Reading the interface between a minibinder and a sigma-70 factor

The starting design is an 83-residue minibinder that lays its first and second helices against a largely helical surface of a Bacteroidota DNA-directed RNA polymerase sigma-70 factor. All structures and outcomes here come from computational prediction and scoring, and none is confirmed by experiment.

Target sequence: MLISPLEHEAENLILRFRNGDEQAFNQLFTTLYSPLCFFASRLIQNNFAAEEICQDVFFTVWKKRESFTEFKSLKAFIYISARNACMNYLDKENRKAKKMKQVAVEEMDQPHIREMIYAEVLNEIRGEIDRLPEQCAKVIKMLYEEDMKPQHVAEQLNITVSTVYNQKLRGISLLKKRLPAASIDLITVFLLFREF

Starting binder sequence: SFLEELFENLEQKNKYLRKRVEEFKKSGDKDLKAFVMPIFKLAFQGYEFLIKDVEFMGMKELLEEVKKSREEIKKLKKEVEAR

Modelled complex:
């Protein structure tokens, strides 16, 4: 397990940020702002309101800077805060829409927001799968993306079924280590139990 | 056009920036000052991108509007920095 230059840079950046370094804040903001705005805009379908929400989230982040010790925690905070602000925005718009009868606005929200949070987590899981040792990644993708049975995977890779299971378990163990704050339930649902 | 839409989006971001700068001028809140600086940086990155493409496409009228908008934001940033 190697520490990349980016991970080292991120840890240094958070330390400086929590101590009030404005250039560290500028760097965090420019790195994280546009992805957060994309997330918010897809939730509320209003680019201007999404930007206001995200900017207010980052103002809160700056004021609470001393409470952040890890980059992952800061990232989680901004997405949760933006999601909550988006839900409040949509709730206010629904009250206005009762006077104007806007059916499409009412349909955007609860399941879509939940799916966006899951999609973000699933994208992180897929990214970590791509960083697994090659055999682990092949086995996991064949079992879950291609929906292949273990016997077929073993035949196609010219390995034993026992080796297929061992590679799967090794891959899952590495994913748990690399996604420490991740919802184990989401990893389990994605890989082991499947959603119905 | 796509370039005109980008300019409109940038102008809307500037509305929020002006609102926060006015709050800073009234309150003197140093947290607001620190907060608006990365927003200025994003705005100037947007102008750099937009001007390059508008100039390449030969859209002279839009180019003048974009450059004028950029100068207004430069002036606003200097007002924040002076305080």
């Amino acid at each position: 397990m190697l520490i990349s230059p980016l991970e080292h840079e991120a840890e240094n950046l958070i330390l400086r940020f929590r101590n009030g370094d404005e250039q560290a804040f500028n760097q965090l903001f420019t790195t994280l702002y546009s992805p957060l705005c994309f997330f918010a805009s897809r939730l509320i379908q209003n680019n201007f309101a999404a930007e206001e929400i995200c900017q207010d989230v980052f103002f809160t982040v700056w004021k609470k800077r001393e409470s952040f010790t890890e980059f992952k925690s800061l990232k989680a905070f901004i997405y949760i805060s933006a999601r909550n602000a988006c839900m409040n925005y949509l709730d206010k718009e629904n009250r206005k829409a009762k006077k104007m009868k806007q059916v499409a606005v009412e349909e955007m929200d609860q399941p879509h927001i939940r799916e966006m949070i899951y999609a973000e987590v699933l994208n992180e899981i897929r990214g970590e799968i791509d960083r697994l040792p090659e055999q682990c990644a092949k086995v996991i993708k064949m079992l879950y993306e291609e929906d292949m049975k273990p016997q077929h995977v073993a035949e196609q890779l010219n390995i034993t079924v026992s080796t297929v299971y061992n590679q799967k378990l090794r891959g899952i163990s590495l994913l748990k280590k690399r996604l420490p704050a991740a919802s184990i339930d989401l990893i389990t649902v994605f890989l082991l139990f499947r959603e119905f | 056009s796509f370039l005109e839409e980008l300019f409109e989006n940038l102008e809307q971001k500037n509305k929020y920036l002006r609102k926060r700068v006015e709050e800073f001028k009234k309150s003197g809140d140093k947290d607001l000052k620190a907060f608006v600086m990365p927003i200025f940086k994003l705005a100037f990155q947007g102008y750099e991108f937009l001007i390059k493409d508008v100039e390449f496409m030969g859209m002279k009228e839009l180019l003048e509007e974009v450059k004028k908008s950029r100068e207004e934001i430069k002036k606003l940033k200097k007002e924040v920095e002076a305080r």

On the binder's first helix, Gln12 rests on target Phe48, while Tyr16 and Arg20 face a polar patch made of target Glu52, Gln55 and Asp56. On the second helix, the stretch from Asp31 to Leu42 covers an aromatic region that includes target Phe25, Phe29, Tyr33, Phe58, Phe59 and Trp62. This design is the current lead as we begin, and every substitution is made in the binder.

Binder Leu32 lies against target Phe59, and Ala34 against target Glu22 and Trp62. What happens when Leu32Phe and Ala34Lys enlarge both side chains?

Result: The modelled interaction gets weaker. The variant has no reliable placement on the target, so crowding is only a possible reason, and neither substitution can be blamed alone.

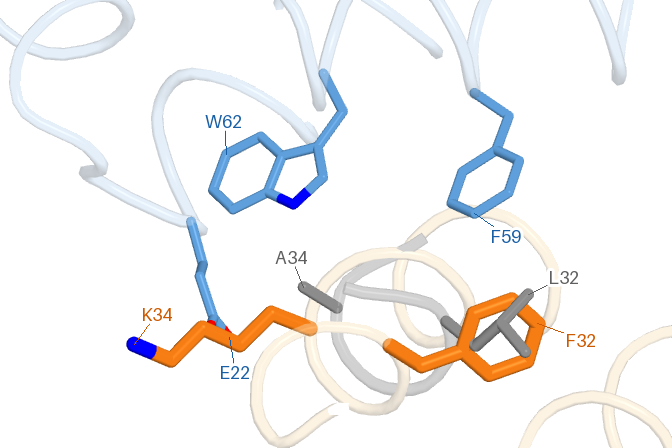
Leu32Phe and Ala34Lys overlaid on the earlier pose near target Glu22, Phe59 and Trp62, with old side chains gray, new ones orange and target residues blue. Throughout, dashed lines are the polar contacts of just the one model drawn; the text follows the consensus of the predictions, so the two can differ.

Next to Ala34, binder Phe35 nestles among target Phe25, Gln55, Phe58 and Phe59. How does the polar pair Ala34Asn and Phe35Ser fare?

Result: It is inferior by the score, and its pose is uncertain. Serine probably leaves the aromatic patch poorly covered, though the asparagine may also contribute.

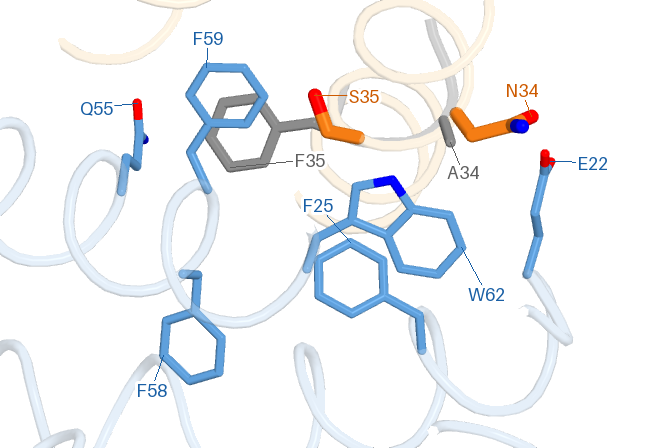
Ala34Asn and Phe35Ser overlaid on the earlier pose near target Phe25, Phe58, Phe59 and Trp62.

Binder Arg20 forms a salt bridge with target Asp56. What follows when Arg20Ala trims it to a methyl group?

Result: The substitution is predicted to be deleterious. No dependable pose emerges, but alanine cannot pair with an acid, so the missing bridge is a likely cause.

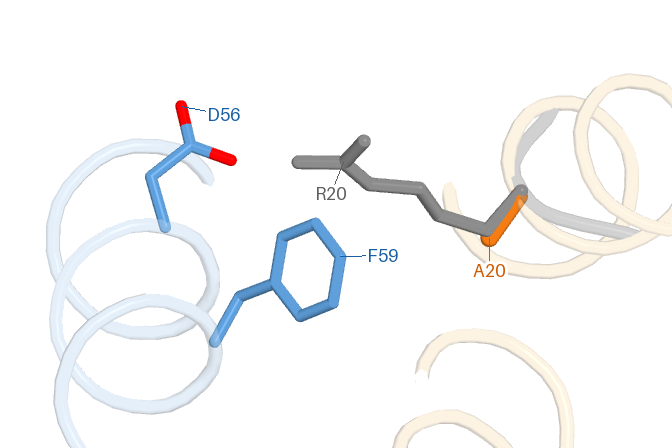
Arg20Ala overlaid on the earlier pose near target Asp56 and Phe59.

Binder Asp31 hydrogen bonds to target Trp62, leans on it and Lys63, and pairs with Arg65. What does Asp31Val do?

Result: The modelled interaction weakens, and the binder cannot be placed with confidence. Valine offers neither charge nor side-chain hydrogen bonding, which plausibly matters here.

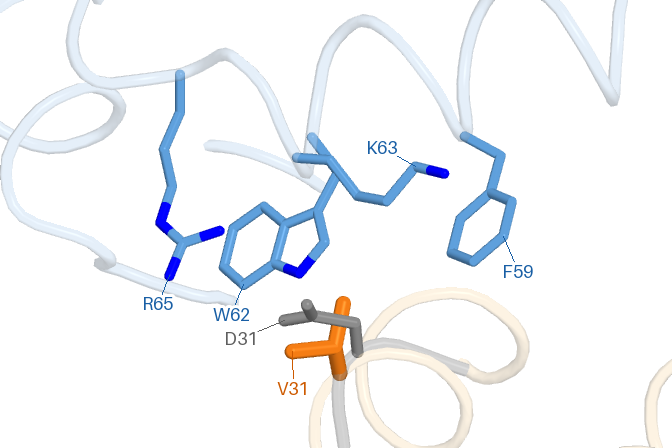
Asp31Val overlaid on the earlier pose near target Trp62, Lys63 and Arg65.

Binder Lys13 only grazes target Glu51 and Gln55. How does an aromatic ring, Lys13Phe, compare?

Result: By the score it is inferior, so the starting design remains the current lead. The pose is unresolved, and the faint original contacts do not explain the loss.

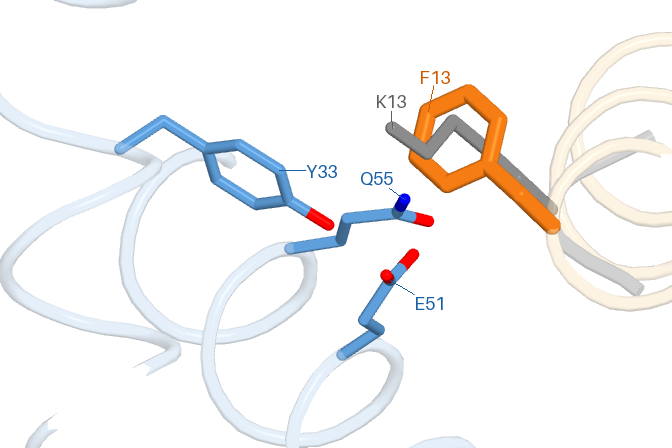
Lys13Phe overlaid on the earlier pose near target Tyr33, Glu51 and Gln55.

Binder Tyr16 rests on target Glu52 and Gln55 and hydrogen bonds to Asp56. What comes of Tyr16Ile, which puts a smaller, branched hydrocarbon there?

Result: The modelled interaction gets much stronger, and this variant becomes the current lead. Ile16 sits against target Phe48 and Glu52. Elsewhere, binder Lys13 now meets target Glu51, Arg20 hydrogen bonds to the backbone of target Glu52, and Leu42 reaches target Thr30. The smaller side chain seems to let both helices settle more closely, which can outweigh a lost hydrogen bond.

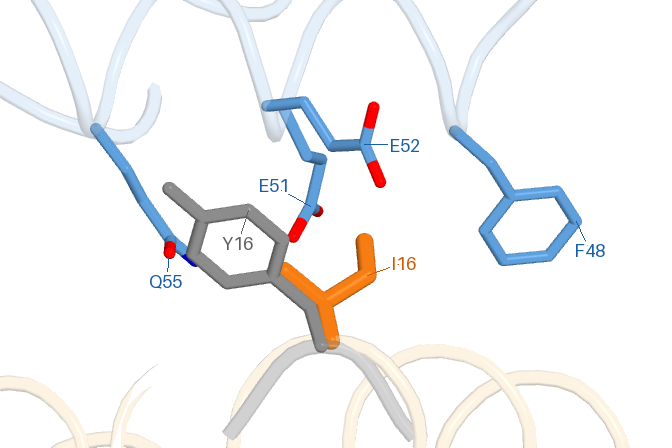
Tyr16Ile near target Phe48, Glu51, Glu52 and Gln55, with the old binder overlaid on the new pose.

Binder Phe2 touches target Ile172, Ser173, Lys176 and Ile184, while Asn9 just brushes target Phe48 and Ile184. What do Phe2Leu and Asn9Glu do together?

Result: The pair is predicted to be beneficial, and both are carried forward. Leu2 lies on target Leu169, Ile172 and Ser173. Glu9 forms a salt bridge with target Lys176, touches Ser183 and hydrogen bonds to the Ile184 backbone. Binder Leu3, Leu6 and Ile16 gain contact with target Leu169, Lys176 and Glu51, respectively. The new charge pair is an appealing explanation, but this trial cannot divide the credit.

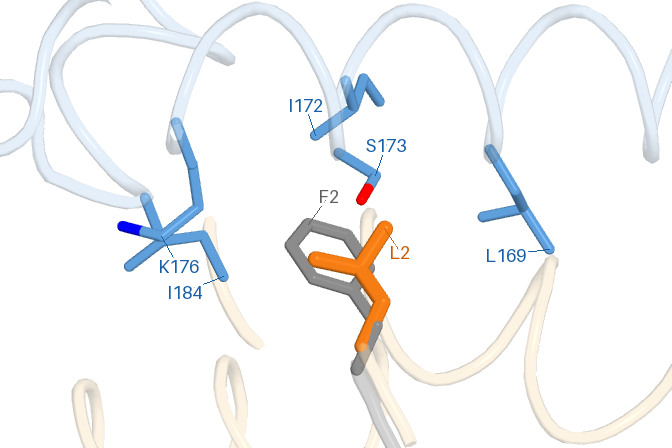
Phe2Leu beside target Leu169, Ile172, Ser173, Lys176 and Ile184.

Binder Phe56 covers target Val161, Ser162 and Tyr165. What is the effect of Phe56Lys?

Result: It is predicted to be neutral, and the current lead keeps phenylalanine. Lys56 retains only the contact with target Tyr165, suggesting that the ring's other contacts add little.

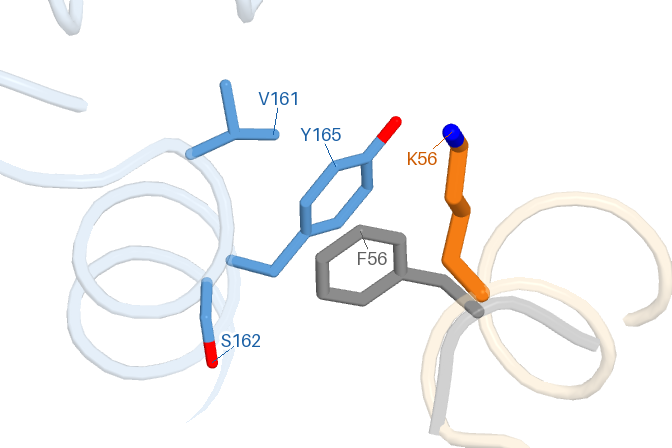
Phe56Lys beside target Val161, Ser162 and Tyr165.

Binder Arg20 now hydrogen bonds to target Gln55 and the Glu52 backbone while pairing with Asp56, and binder Ile39 rests on target Phe29 and Gln55. Where do Arg20Asp and Ile39Val take us?

Result: The variant is far inferior by the score. Asp20 scarcely reaches target Gln55, and Val39 keeps only target Phe29, which binder Phe35 now also touches. Placing an acid near an acidic patch is the likely problem, in keeping with Arg20Ala, although the shorter valine may share the blame.

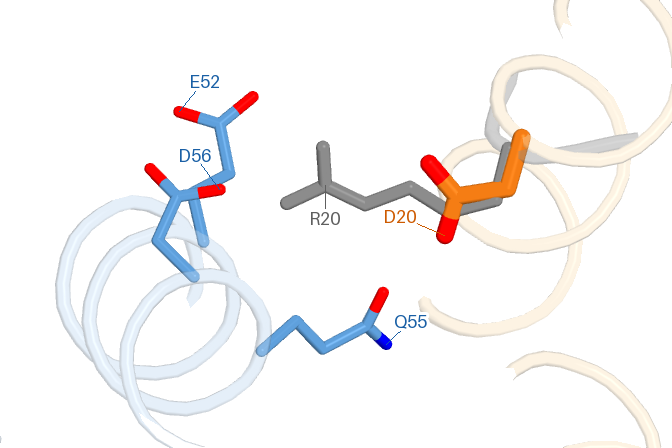
Arg20Asp beside target Glu52, Gln55 and Asp56.

Binder Phe35 still sits among target Phe25, Gln55, Phe58 and Phe59, while binder Lys52 hardly meets target Tyr165. What should we expect from Phe35Leu with Lys52Glu?

Result: This combination is superior by the score and becomes the current lead. Leu35 keeps target Phe58 and Phe59, and binder Glu52 lies against target Tyr165 and hydrogen bonds to it. Binder Asp31 loses its bridge to target Arg65, while Ala34 and Phe49 lose touch with target Glu22 and Ile184, respectively. The new hydrogen bond may offset these losses, or leucine may simply fit better.

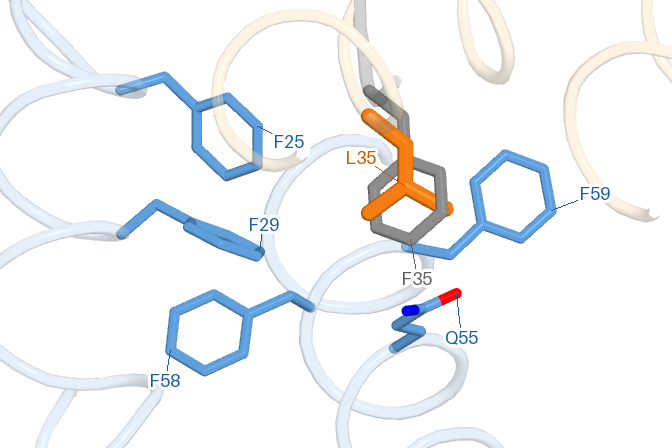
Phe35Leu beside target Phe25, Phe29, Gln55, Phe58 and Phe59.

Binder Glu5 lies along target Lys176 in a salt bridge. What does reversing its charge with Glu5Arg do?

Result: The modelled interaction is about unchanged, and Glu5 stays. Arg5 merely skims target Ser173, while binder Asp53 gains contact with target Leu169. This bridge appears dispensable, perhaps because binder Glu9 also pairs with that lysine.

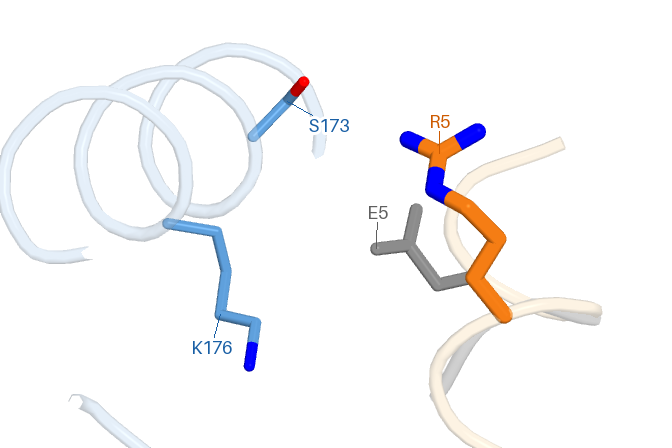
Glu5Arg beside target Ser173 and Lys176.

Binder Glu9 engages target Lys176, Ser183 and the Ile184 backbone, and Phe56 covers target Val161, Ser162 and Tyr165. How does Glu9Gln fare alongside Phe56Lys?

Result: Together they are predicted to be deleterious. Gln9 keeps only target Ser183, and Lys56 only target Tyr165. Binder Leu6 comes away from target Lys176, and Leu50 from target Ile184. Since Phe56Lys alone is neutral in an earlier lead, suspicion falls on the lost charge at position 9.

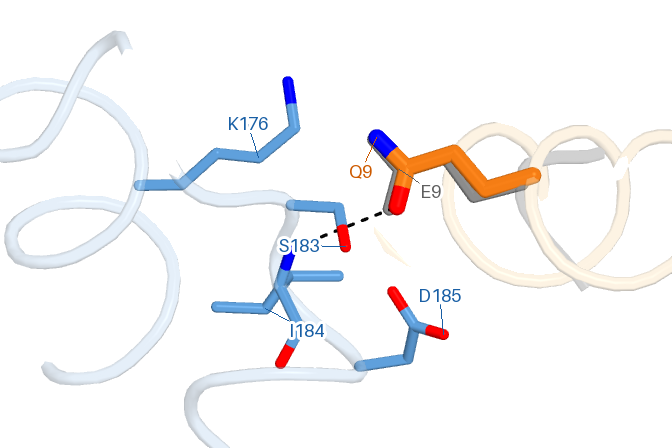
Glu9Gln beside target Lys176, Ser183, Ile184 and Asp185.

Binder Leu35 is tucked against target Phe58 and Phe59. What happens with Leu35Glu?

Result: The modelled interaction gets much weaker. Glu35 touches only target Phe59, although binder Asp53 gains contact with target Lys168. A carboxylate among aromatic rings probably gives up water without finding a partner to repay the cost.

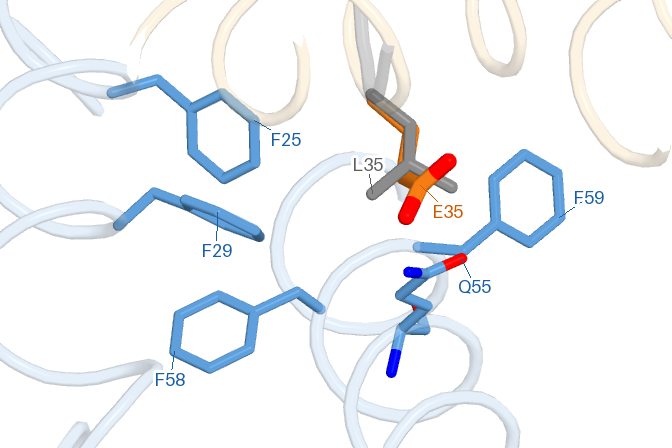
Leu35Glu beside target Phe25, Phe29, Gln55, Phe58 and Phe59.

Binder Leu3 touches target Leu169, and Ile16 touches target Phe48, Glu51 and Glu52. What if Leu3Val and Ile16Val shorten both?

Result: The score rates the variant about equal, and the current lead stands. Val3 nearly loses target Leu169, whereas Val16 keeps the same partners. A compact branched side chain seems sufficient at position 16.

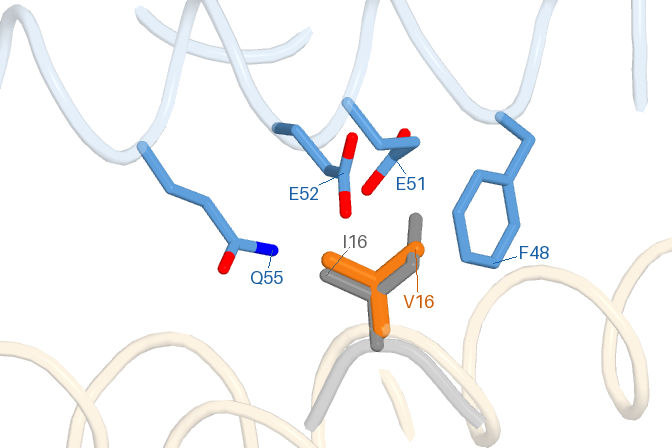
Ile16Val beside target Phe48, Glu51, Glu52 and Gln55.

Binder Glu52 rests on target Tyr165 and hydrogen bonds to it. What follows from Glu52Gly?

Result: It is predicted to be strongly deleterious, with no trustworthy pose. The lost contact may be only part of the reason, since earlier leads hold a pose with a lysine that hardly reaches the tyrosine. Flexible glycine may also destabilize the helix.

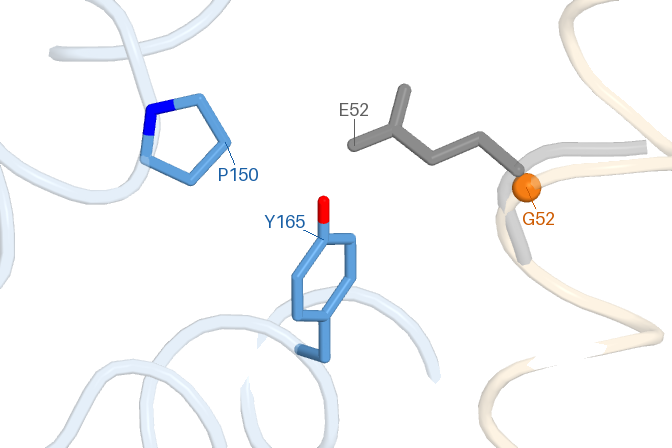
Binder Glu52Gly beside target Pro150 and Tyr165.

Return to binder Glu9, paired with target Lys176, and Phe56, over target Val161, Ser162 and Tyr165. How do Glu9Lys and Phe56Leu compare?

Result: They are inferior by the score. Lys9 finds no lasting partner, and Leu56 touches only target Tyr165. Binder Leu6 loses target Lys176 and Ile184, and binder Lys13 also loses Ile184. Repulsion between Lys9 and target Lys176 is plausible, though Phe56Leu is not tested alone.

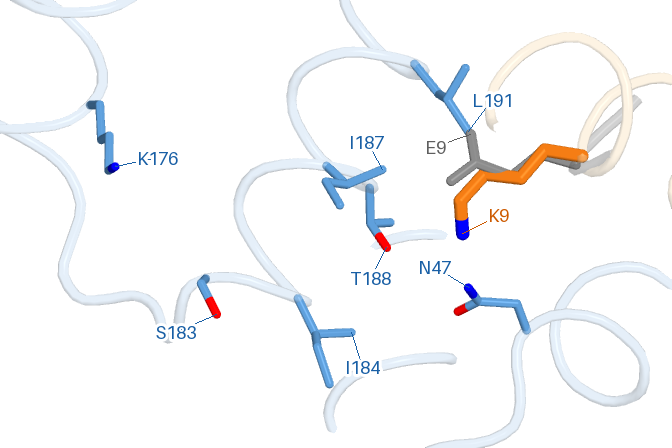
Glu9Lys beside target Lys176, Ser183, Ile184 and their neighbors.

What does Glu9Asn do by itself, restoring the starting residue where glutamate meets target Lys176, Ser183 and Ile184?

Result: The modelled interaction gets weaker, so Glu9 stays. Asn9 makes only glancing contact with target Phe48, Ser183 and Ile184, and binder Lys13 loses target Ile184. This isolates a contribution from the glutamate, probably through its charge and reach.

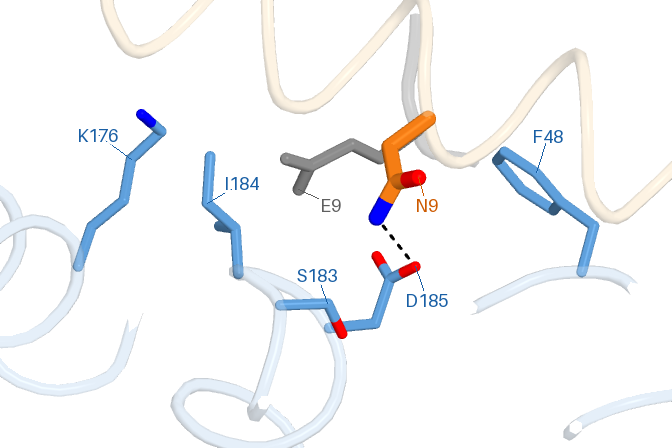
Glu9Asn beside target Phe48, Lys176, Ser183 and Ile184.

The best design overall carries Phe2Leu, Asn9Glu, Tyr16Ile, Phe35Leu and Lys52Glu. It is far superior to the start by the score, and its interface is predicted with confidence.

Final binder sequence: SLLEELFEELEQKNKILRKRVEEFKKSGDKDLKALVMPIFKLAFQGYEFLIEDVEFMGMKELLEEVKKSREEIKKLKKEVEAR

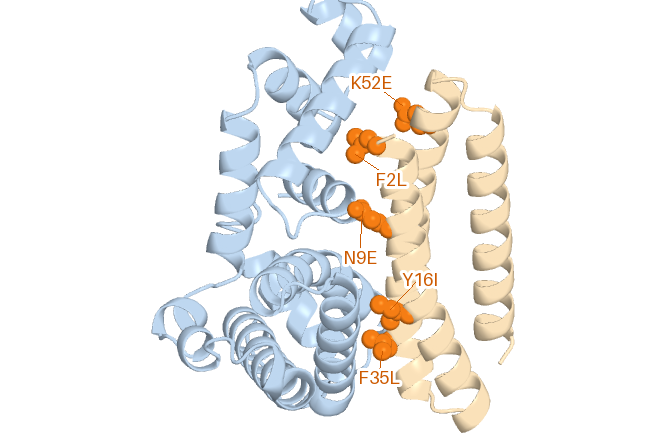
The final complex, with the target pale blue, the binder pale orange and side chains that differ from the start as orange spheres.

What, then, does this target want from a binder? On the first helix, the predictions favor glutamate at position 9 facing target Lys176, a compact branched hydrophobic residue at 16 against target Phe48, and arginine at 20 facing target Asp56. Lysine is preferred to phenylalanine at 13, where it finally pairs with target Glu51 and Asp185.

On the second helix, they favor aspartate over valine at 31 beside target Trp62, a hydrophobic residue at 35 against target Phe58 and Phe59, and glutamate at 52 beside target Tyr165, although the gain from Leu35 and Glu52 is seen only jointly. Binder positions 3, 5 and 56 appear more tolerant.

The predictions argue against an amide or a positive charge at 9, bulky tyrosine at 16, a short or acidic residue at 20, a polar or charged residue at 35, glycine at 52, and enlarging 32 and 34 together.